# Changing a minibinder against a HEPN domain protein

A leucine sits in a loop between two helices of the target, a HEPN domain-containing protein from Bacillales. It has small and nonpolar neighbours, with an asparagine and a lysine just beyond. A 91-residue minibinder meets this loop and the adjoining helical surface with its first and third helices.

Target sequence, possibly one domain of the protein: MVMLRKSEEKYESALDDFSKGRYDSCVSNLYYSAFQATTAYMIQQGVLANKHRQVRSFVNKELAKTGLITRESAKLYNRLMDQRSDADYDVQLFEEDEAEGLLTGTKKLLDEIHRLID

Starting binder: SEEEEEEEEEEEEEEDEEEDEEDREEFIENIEFQIDAIMELHKDLSERQLKELKELKKELKENAEKFTNEEDQDEFLEELKEFLQEVRENQ

Computed backbone of the complex, before any changes:
């Protein structure tokens, strides 16, 4: 419960960034929200999450391929990870439409992960 | 000779050196999160296991400067991984 709250705080930060037009920061916070929620589930399953690529592999192979989350949510996670790297280079990459779509998709992904943890 | 490895394949699969890393601060935040997750999600931890986990968390935070070094990061991860394996085996 508390661990999911930390992930939710990152999502709330992304919402705040979005409302203020900080779309690159918004996308970065969305990624970390998804990363933390996934990591919490991995720990519940007894798996330590030490690297970003390992977590992405888990999302695709253990969650999406097995049907525990939707394929669309796994694609969203992959996009977040790829786009987080771009945002870190201090290049304005995202417009409102793109960030809003990622906000919506991340919320769905988080809801799916929350259901698994329960 | 029994080590016939296909060295000349031009298909080089080098995912291992493309590891994006490794910010000390990111490592510490990530591992602290996972230690906290273990405490919350594995409710059958003994008092000894819980105390040990709190000591690991303290070690992580008090020795933050050494975790700029990737070998030290890896060593800490292995210790935590062994701890988690023990927790699972005590079920």
């Amino acid at each position: 419960m508390v661990m999911l709250r930390k992930s939710e705080e990152k999502y709330e930060s992304a919402l705040d960034d979005f409302s203020k037009g900080r779309y690159d920061s918004c996308v970065s916070n969305l990624y970390y929200s998804a990363f933390q929620a996934t990591t919490a589930y991995m720990i519940q399953q007894g798996v330590l999450a030490n690297k970003h690529r390992q977590v992405r592999s888990f999302v695709n192979k253990e969650l999406a391929k097995t049907g525990l989350i939707t394929r669309e949510s796994a694609k969203l996670y992959n996009r977040l990870m790829d786009q987080r790297s771009d945002a870190d280079y201090d290049v304005q990459l995202f417009e409102e439409d793109e960030a809003e779509g990622l906000l919506t998709g991340t919320k769905k992904l988080l809801d799916e992960i929350h259901r698994l943890i329960d | 000779s029994e080590e016939e490895e296909e060295e000349e394949e031009e298909e080089e699969e080098e995912e291992d050196e493309e590891e994006d890393e490794e910010d000390r601060e990111e490592f510490i935040e990530n591992i602290e999160f996972q230690i906290d997750a273990i405490m919350e999600l594995h409710k059958d931890l003994s008092e000894r296991q819980l105390k040990e986990l709190k000591e690991l968390k303290k070690e992580l935070k008090e020795n933050a400067e050494k975790f700029t070094n990737e070998e030290d990061q890896d060593e800490f991860l292995e210790e935590l991984k062994e701890f988690l394996q023990e927790v699972r085996e005590n079920q």

Nothing here has been measured: the structures and all effects on binding are a model's predictions. Each mutant is compared with the parent, the best design so far, and its changes are kept only if it improves on that parent.

## E26R and E40P

With E26R and E40P, the mutant is predicted to bind worse. Binder Glu26 hydrogen-bonds to target Tyr32 and His52, whereas arginine only grazes Tyr32. Further along the first helix, proline gives up the hydrogen bonds from Glu40 to the backbone of target Met1, Val2 and Met3, and may also strain the helix. Either change could be responsible.

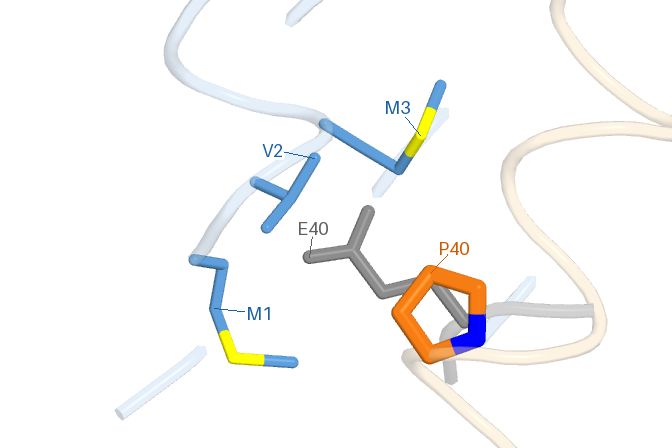
E40P beside target Met1, Val2 and Met3, with the old side chain gray, the new one orange and target residues blue. In every panel, a dashed line is a polar contact in that particular model; the text counts only contacts that most of the models share.

## E19L and L80K

The pair E19L and L80K makes predicted binding far worse, and the mutant cannot be placed reliably on the target. Binder Glu19 has no lasting contact to lose, but Leu80, in the third helix, rests against target Leu48. Putting a charge into that nonpolar contact is the likelier cause.

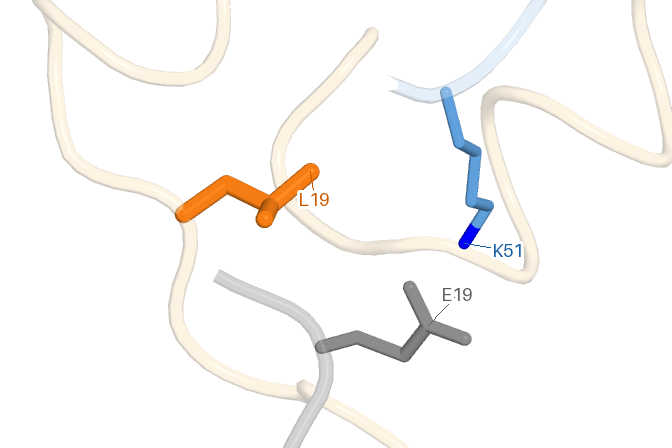
E19L near target Lys51, with the mutant laid onto the parent's pose.

## E3Q

E3Q leaves predicted binding about the same. Neither glutamate nor glutamine at this binder loop position stays in touch with the target.

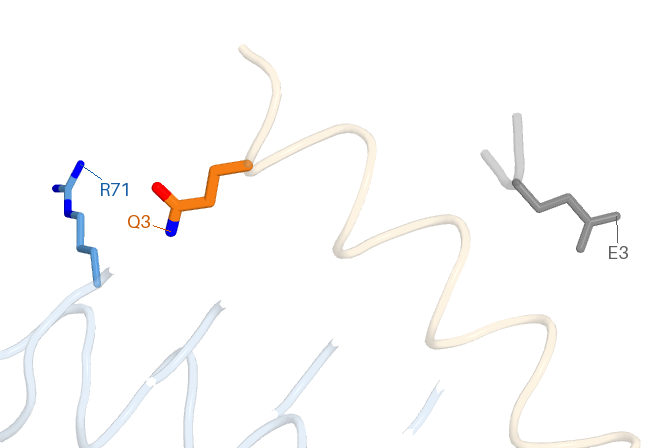
E3Q near target Arg71, with the parent laid onto the mutant's pose.

## Q34V and E70D

The mutant carrying Q34V and E70D is predicted to bind worse. Binder Gln34 reaches from the first helix to target Thr39, Ile43, Leu48 and Ala49, and hydrogen-bonds to the Ala49 backbone. The shorter valine keeps only Ile43. This loss probably outweighs the salt bridge that binder Asp70 gains with target Lys51.

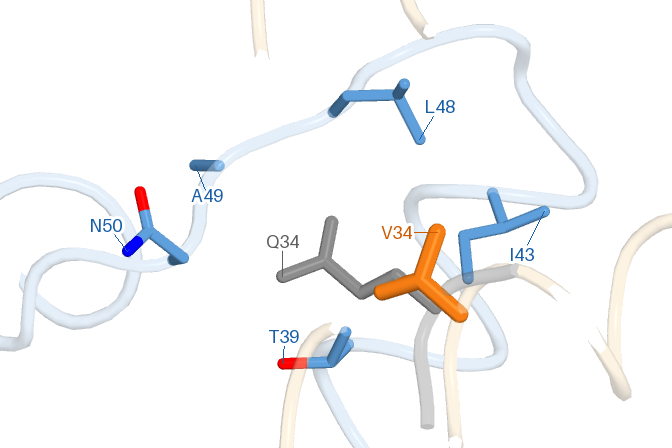
Q34V among target Thr39, Ile43, Leu48 and Ala49.

## E2F and R88L

Together, E2F and R88L give a mutant predicted to bind better, and it becomes the parent. The direct contacts do not explain why: binder loop position 2 remains unengaged, and Leu88, in the third helix, meets target Gly46 as arginine does. Elsewhere, binder Glu26 gains a salt bridge with target Arg84, while binder Asn30 loses its hydrogen bond to the target's Ala49 backbone.

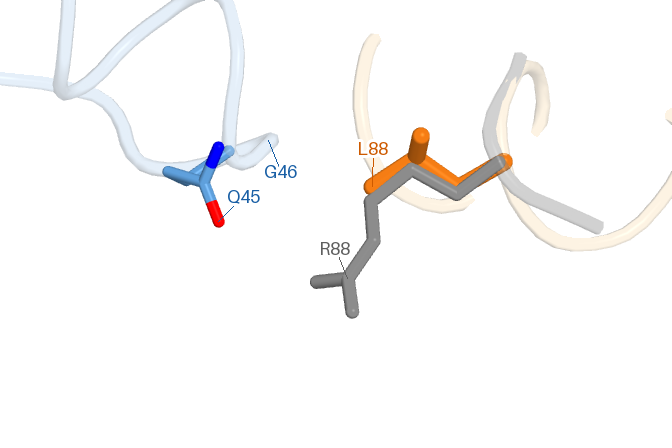
R88L beside target Gln45 and Gly46.

## E4Q and E22N

Predicted binding hardly moves with E4Q and E22N. Binder loop position 4 has no regular partner before or after. In the first helix, position 22 trades a hydrogen bond to target His52 for one to the backbone of target Asn50, plausibly an even exchange.

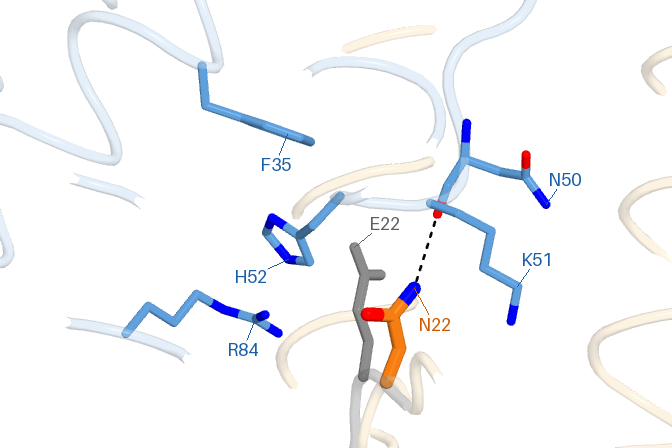
E22N near target Asn50, Lys51 and His52.

## E18I and L84H

Combining E18I and L84H yields a mutant predicted to bind far worse. Isoleucine removes the salt bridge from binder Glu18 to target Arg53. In the third helix, Leu84 lies against target Gly46, Val47 and Leu48; histidine exchanges Val47 for Ile43. The binder also shifts on the target, and the cost cannot be divided between the changes.

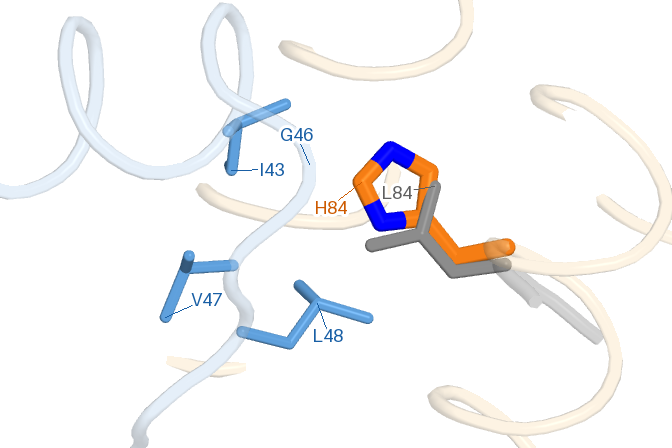
L84H beside target Ile43, Gly46, Val47 and Leu48.

## N30L

The N30L mutant is predicted to bind better. In the first helix, Asn30 touches only target Phe35, while leucine also reaches Ala49, Asn50 and Lys51. The parent's asparagine has already lost its hydrogen bond to the target, so a nonpolar side chain probably fills this space at little cost.

The binder settles into a new position, where its Asp23 pairs with target Lys51, its Phe27 meets target Asn50 and its Glu40 hydrogen-bonds to the target's Arg5 backbone. Hydrogen bonds to target His52 and Tyr32 are lost. The parent now carries E2F, N30L and R88L.

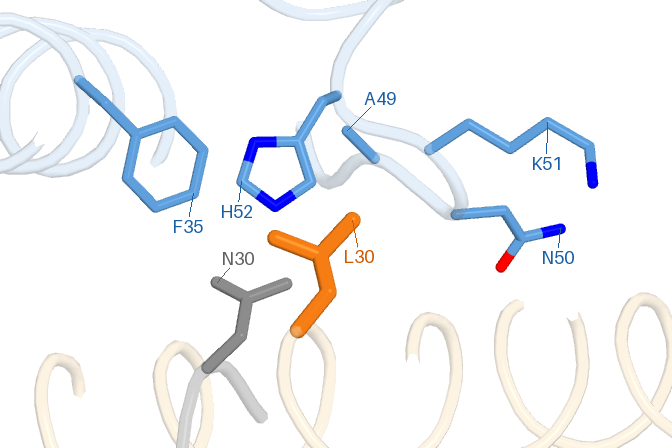
N30L among target Phe35, Ala49, Asn50 and Lys51.

## E6I and L84H

With E6I and L84H, predicted binding is worse. Binder Ile6, in a loop, gains a contact with target Asn60, and nearby binder glutamates form new salt bridges. Binder His84 meets target Ile43, Gly46 and Leu48, as leucine does in this parent. Extra contacts evidently need not improve a design.

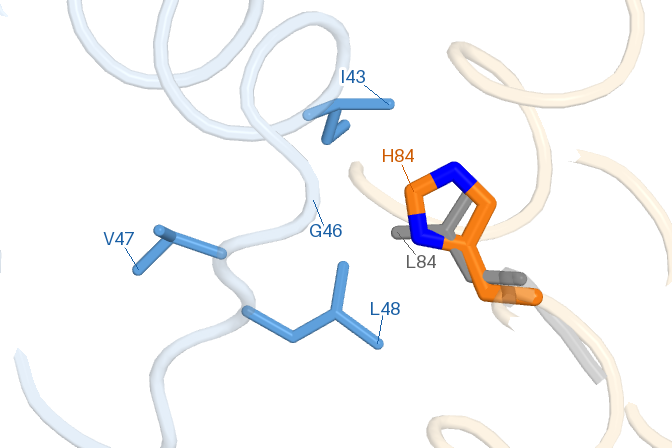
L84H with target Ile43, Gly46, Val47 and Leu48.

## L77A and L84H

The L77A and L84H mutant is predicted to bind worse. From the third helix, Leu77 covers target Leu48, Ala49 and Asn50, whereas alanine scarcely reaches Asn50. Binder His84 adds a hydrogen bond to the target's Ile43 backbone, which apparently does not compensate.

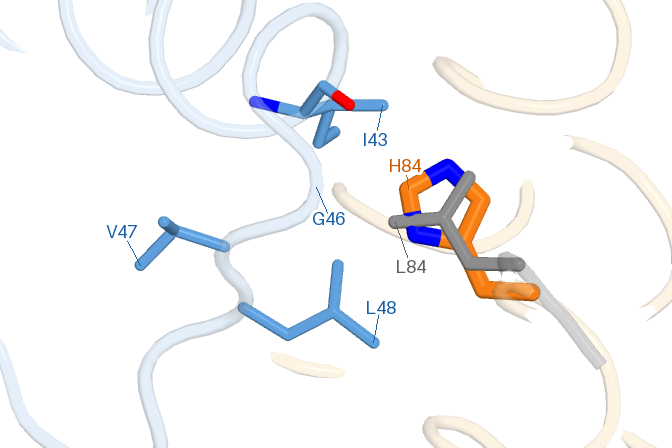
L84H against target Ile43 and the loop from Gly46 to Leu48.

## E40A

E40A makes predicted binding worse. Binder Glu40 lies against target Leu4 and hydrogen-bonds to the backbone of target Arg5. Alanine touches target Val2 instead, and its side chain cannot make that bond, which likely loosens this end of the first helix.

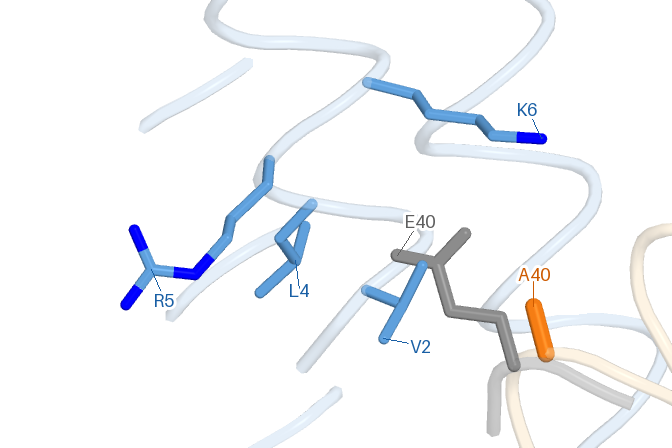
E40A near target Val2, Leu4, Arg5 and Lys6.

## L84H

On its own, L84H gives a mutant predicted to bind worse. Histidine keeps target Ile43 and Leu48 but loses Gly46, and binder Ile38 parts from target Ile43. Every mutant with His84 falls behind its parent, whatever its exact contacts, suggesting that a flat, polar ring suits this nonpolar patch less well than leucine.

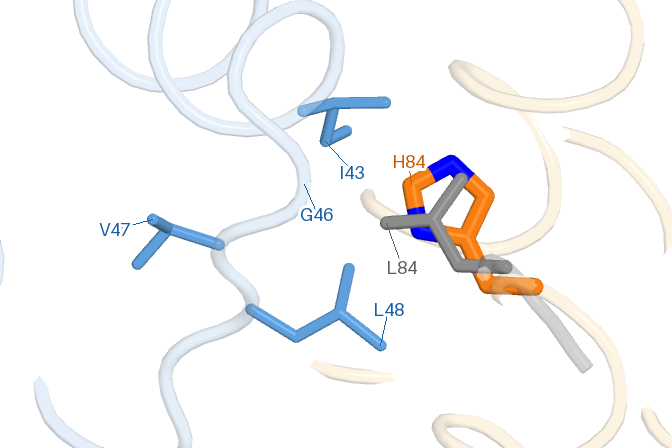
L84H next to target Ile43, Gly46, Val47 and Leu48.

## I31V

The I31V mutant is predicted to bind about as well as the parent. Binder Ile31, in the first helix, only brushes target Ala49 and Asn50, so little seems lost when valine falls short of them.

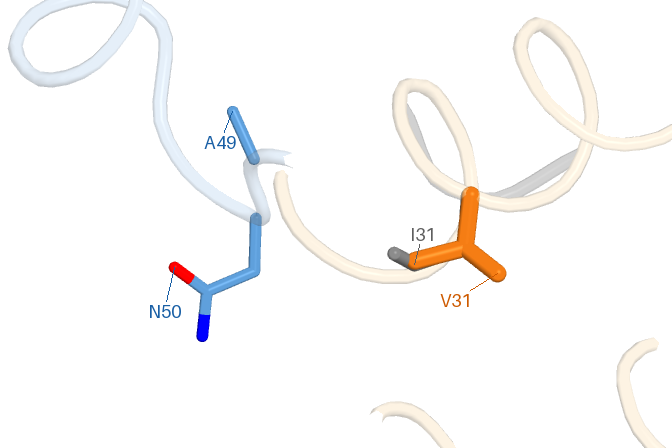
I31V near target Ala49 and Asn50.

## D74T

D74T has little effect on predicted binding. The third helix loses its hydrogen bond from Asp74 to target Asn50, while binder Ile31 gains contact with that residue. The bond may be worth little, or the new contact may offset it.

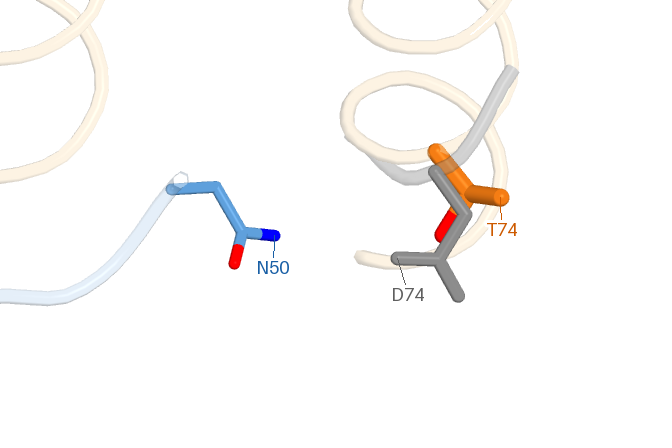
D74T beside target Asn50.

## F27N and K81V

Carrying F27N and K81V, the mutant is predicted to bind far worse. Binder Phe27 lies against target Asn50; the smaller asparagine touches target Lys51 instead, and binder Asp23 loses its salt bridge to that lysine. Binder Val81 still meets target Leu48, but neighbouring Leu80 no longer does. Both helices seem to lose their grip on the target loop, though neither change is tested alone.

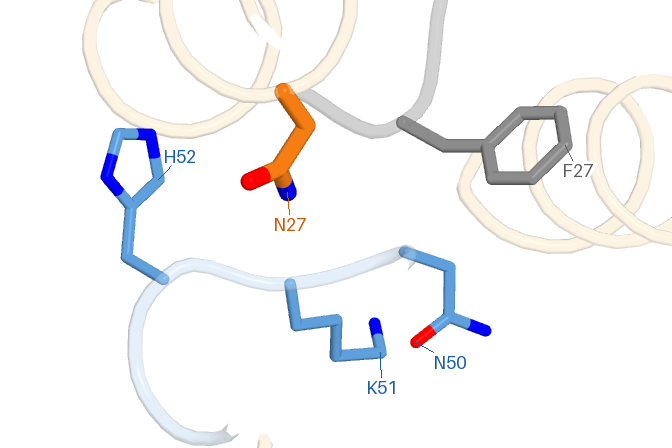
F27N near target Asn50, Lys51 and His52.

## E10F and A37V

E10F and A37V together worsen predicted binding. Binder loop position 10 stays unengaged. In the first helix, Ala37 touches target Leu4, whereas valine meets target Met3, Ala40 and Ile43. Binder Glu40 loses its hydrogen bond and Asp23 its salt bridge, so the branched side chain may be crowding a close fit.

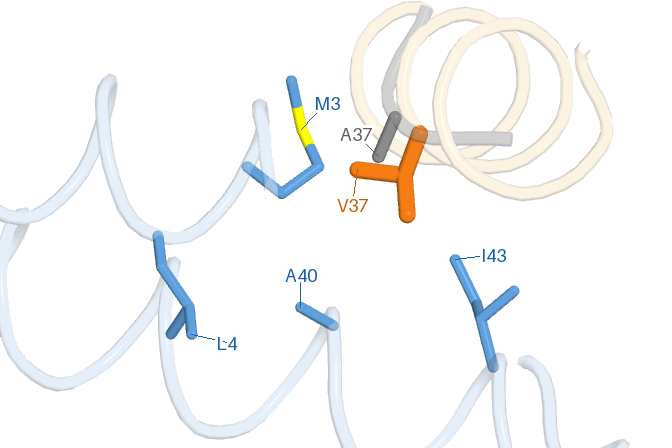
A37V among target Met3, Leu4, Ala40 and Ile43.

## E26K

The charge reversal E26K gives worse predicted binding. Binder Glu26 rests against target His52, while lysine brings a positive charge close to target Arg84. Repulsion is a plausible cause and would also fit the earlier mutant containing E26R. The salt bridge from binder Asp23 disappears too.

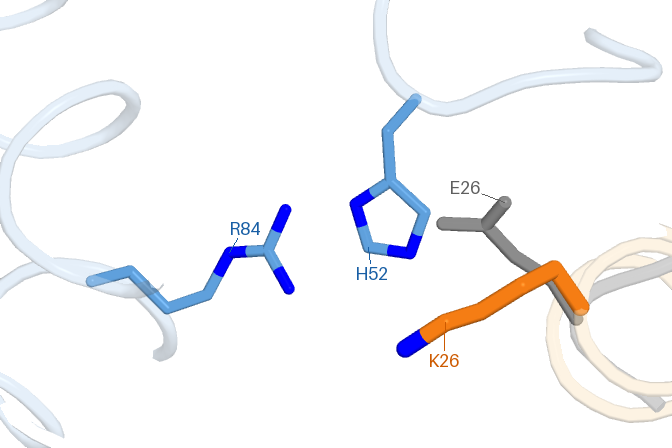
E26K near target His52 and Arg84.

## D23Y

With D23Y, the mutant is predicted to bind worse. Tyrosine gives up the first helix's salt bridge to target Lys51 and finds no lasting partner. No other contact is lost, which points to the charge pair as useful in itself.

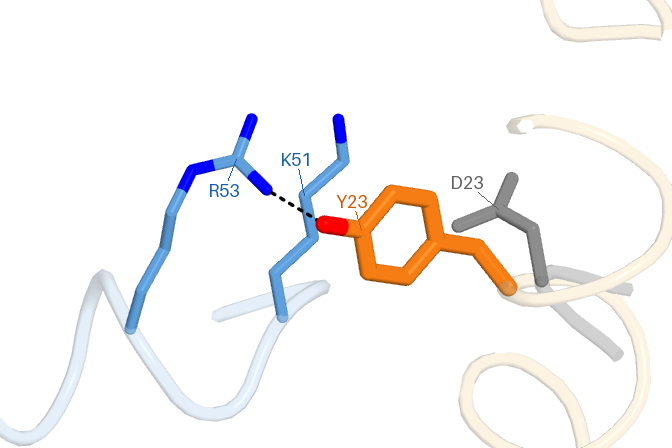
D23Y near target Lys51 and Arg53.

## H42L

After H42L, predicted binding is essentially unchanged. Binder His42, in the loop after the first helix, only skims target Ile43, and leucine does not settle against the target.

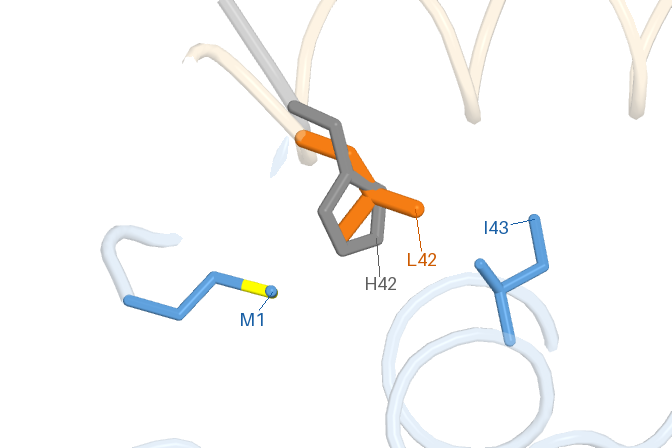
H42L near target Met1 and Ile43.

## What the target asks of a binder

The best design carries E2F, N30L and R88L. It is predicted to bind far better than the starting binder, and its interface is modelled with confidence.

Final binder: SFEEEEEEEEEEEEEDEEEDEEDREEFIELIEFQIDAIMELHKDLSERQLKELKELKKELKENAEKFTNEEDQDEFLEELKEFLQEVLENQ

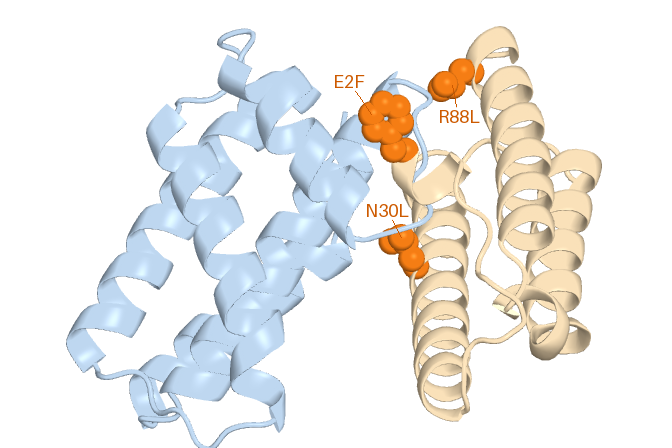
The final complex, with the target pale blue, the binder pale orange and side chains that differ from the start as orange spheres.

The predictions favor large nonpolar side chains around the target loop from Gly46 to Lys51. The binder's first helix supplies Phe27 and Leu30, and its third supplies Leu77, Leu80 and Leu84. Single changes support leucine at 30 and 84; the evidence for the others comes from paired changes. Binder Phe33, Ile38 and Leu41 cover the adjoining target helix but are never varied.

Around this core, the predictions favor acidic binder residues: Asp23 to pair with target Lys51, Glu26 near target His52 and Arg84, and Glu40 to reach the target's Arg5 backbone. Paired changes also suggest keeping binder Gln34, for its bond to the target's Ala49 backbone, and a small residue at binder position 37.

The changes to avoid, by these predictions, are those that shrink the binder's nonpolar core residues or make them polar, strip the acid from position 23 or 40, or put a positive charge at position 26.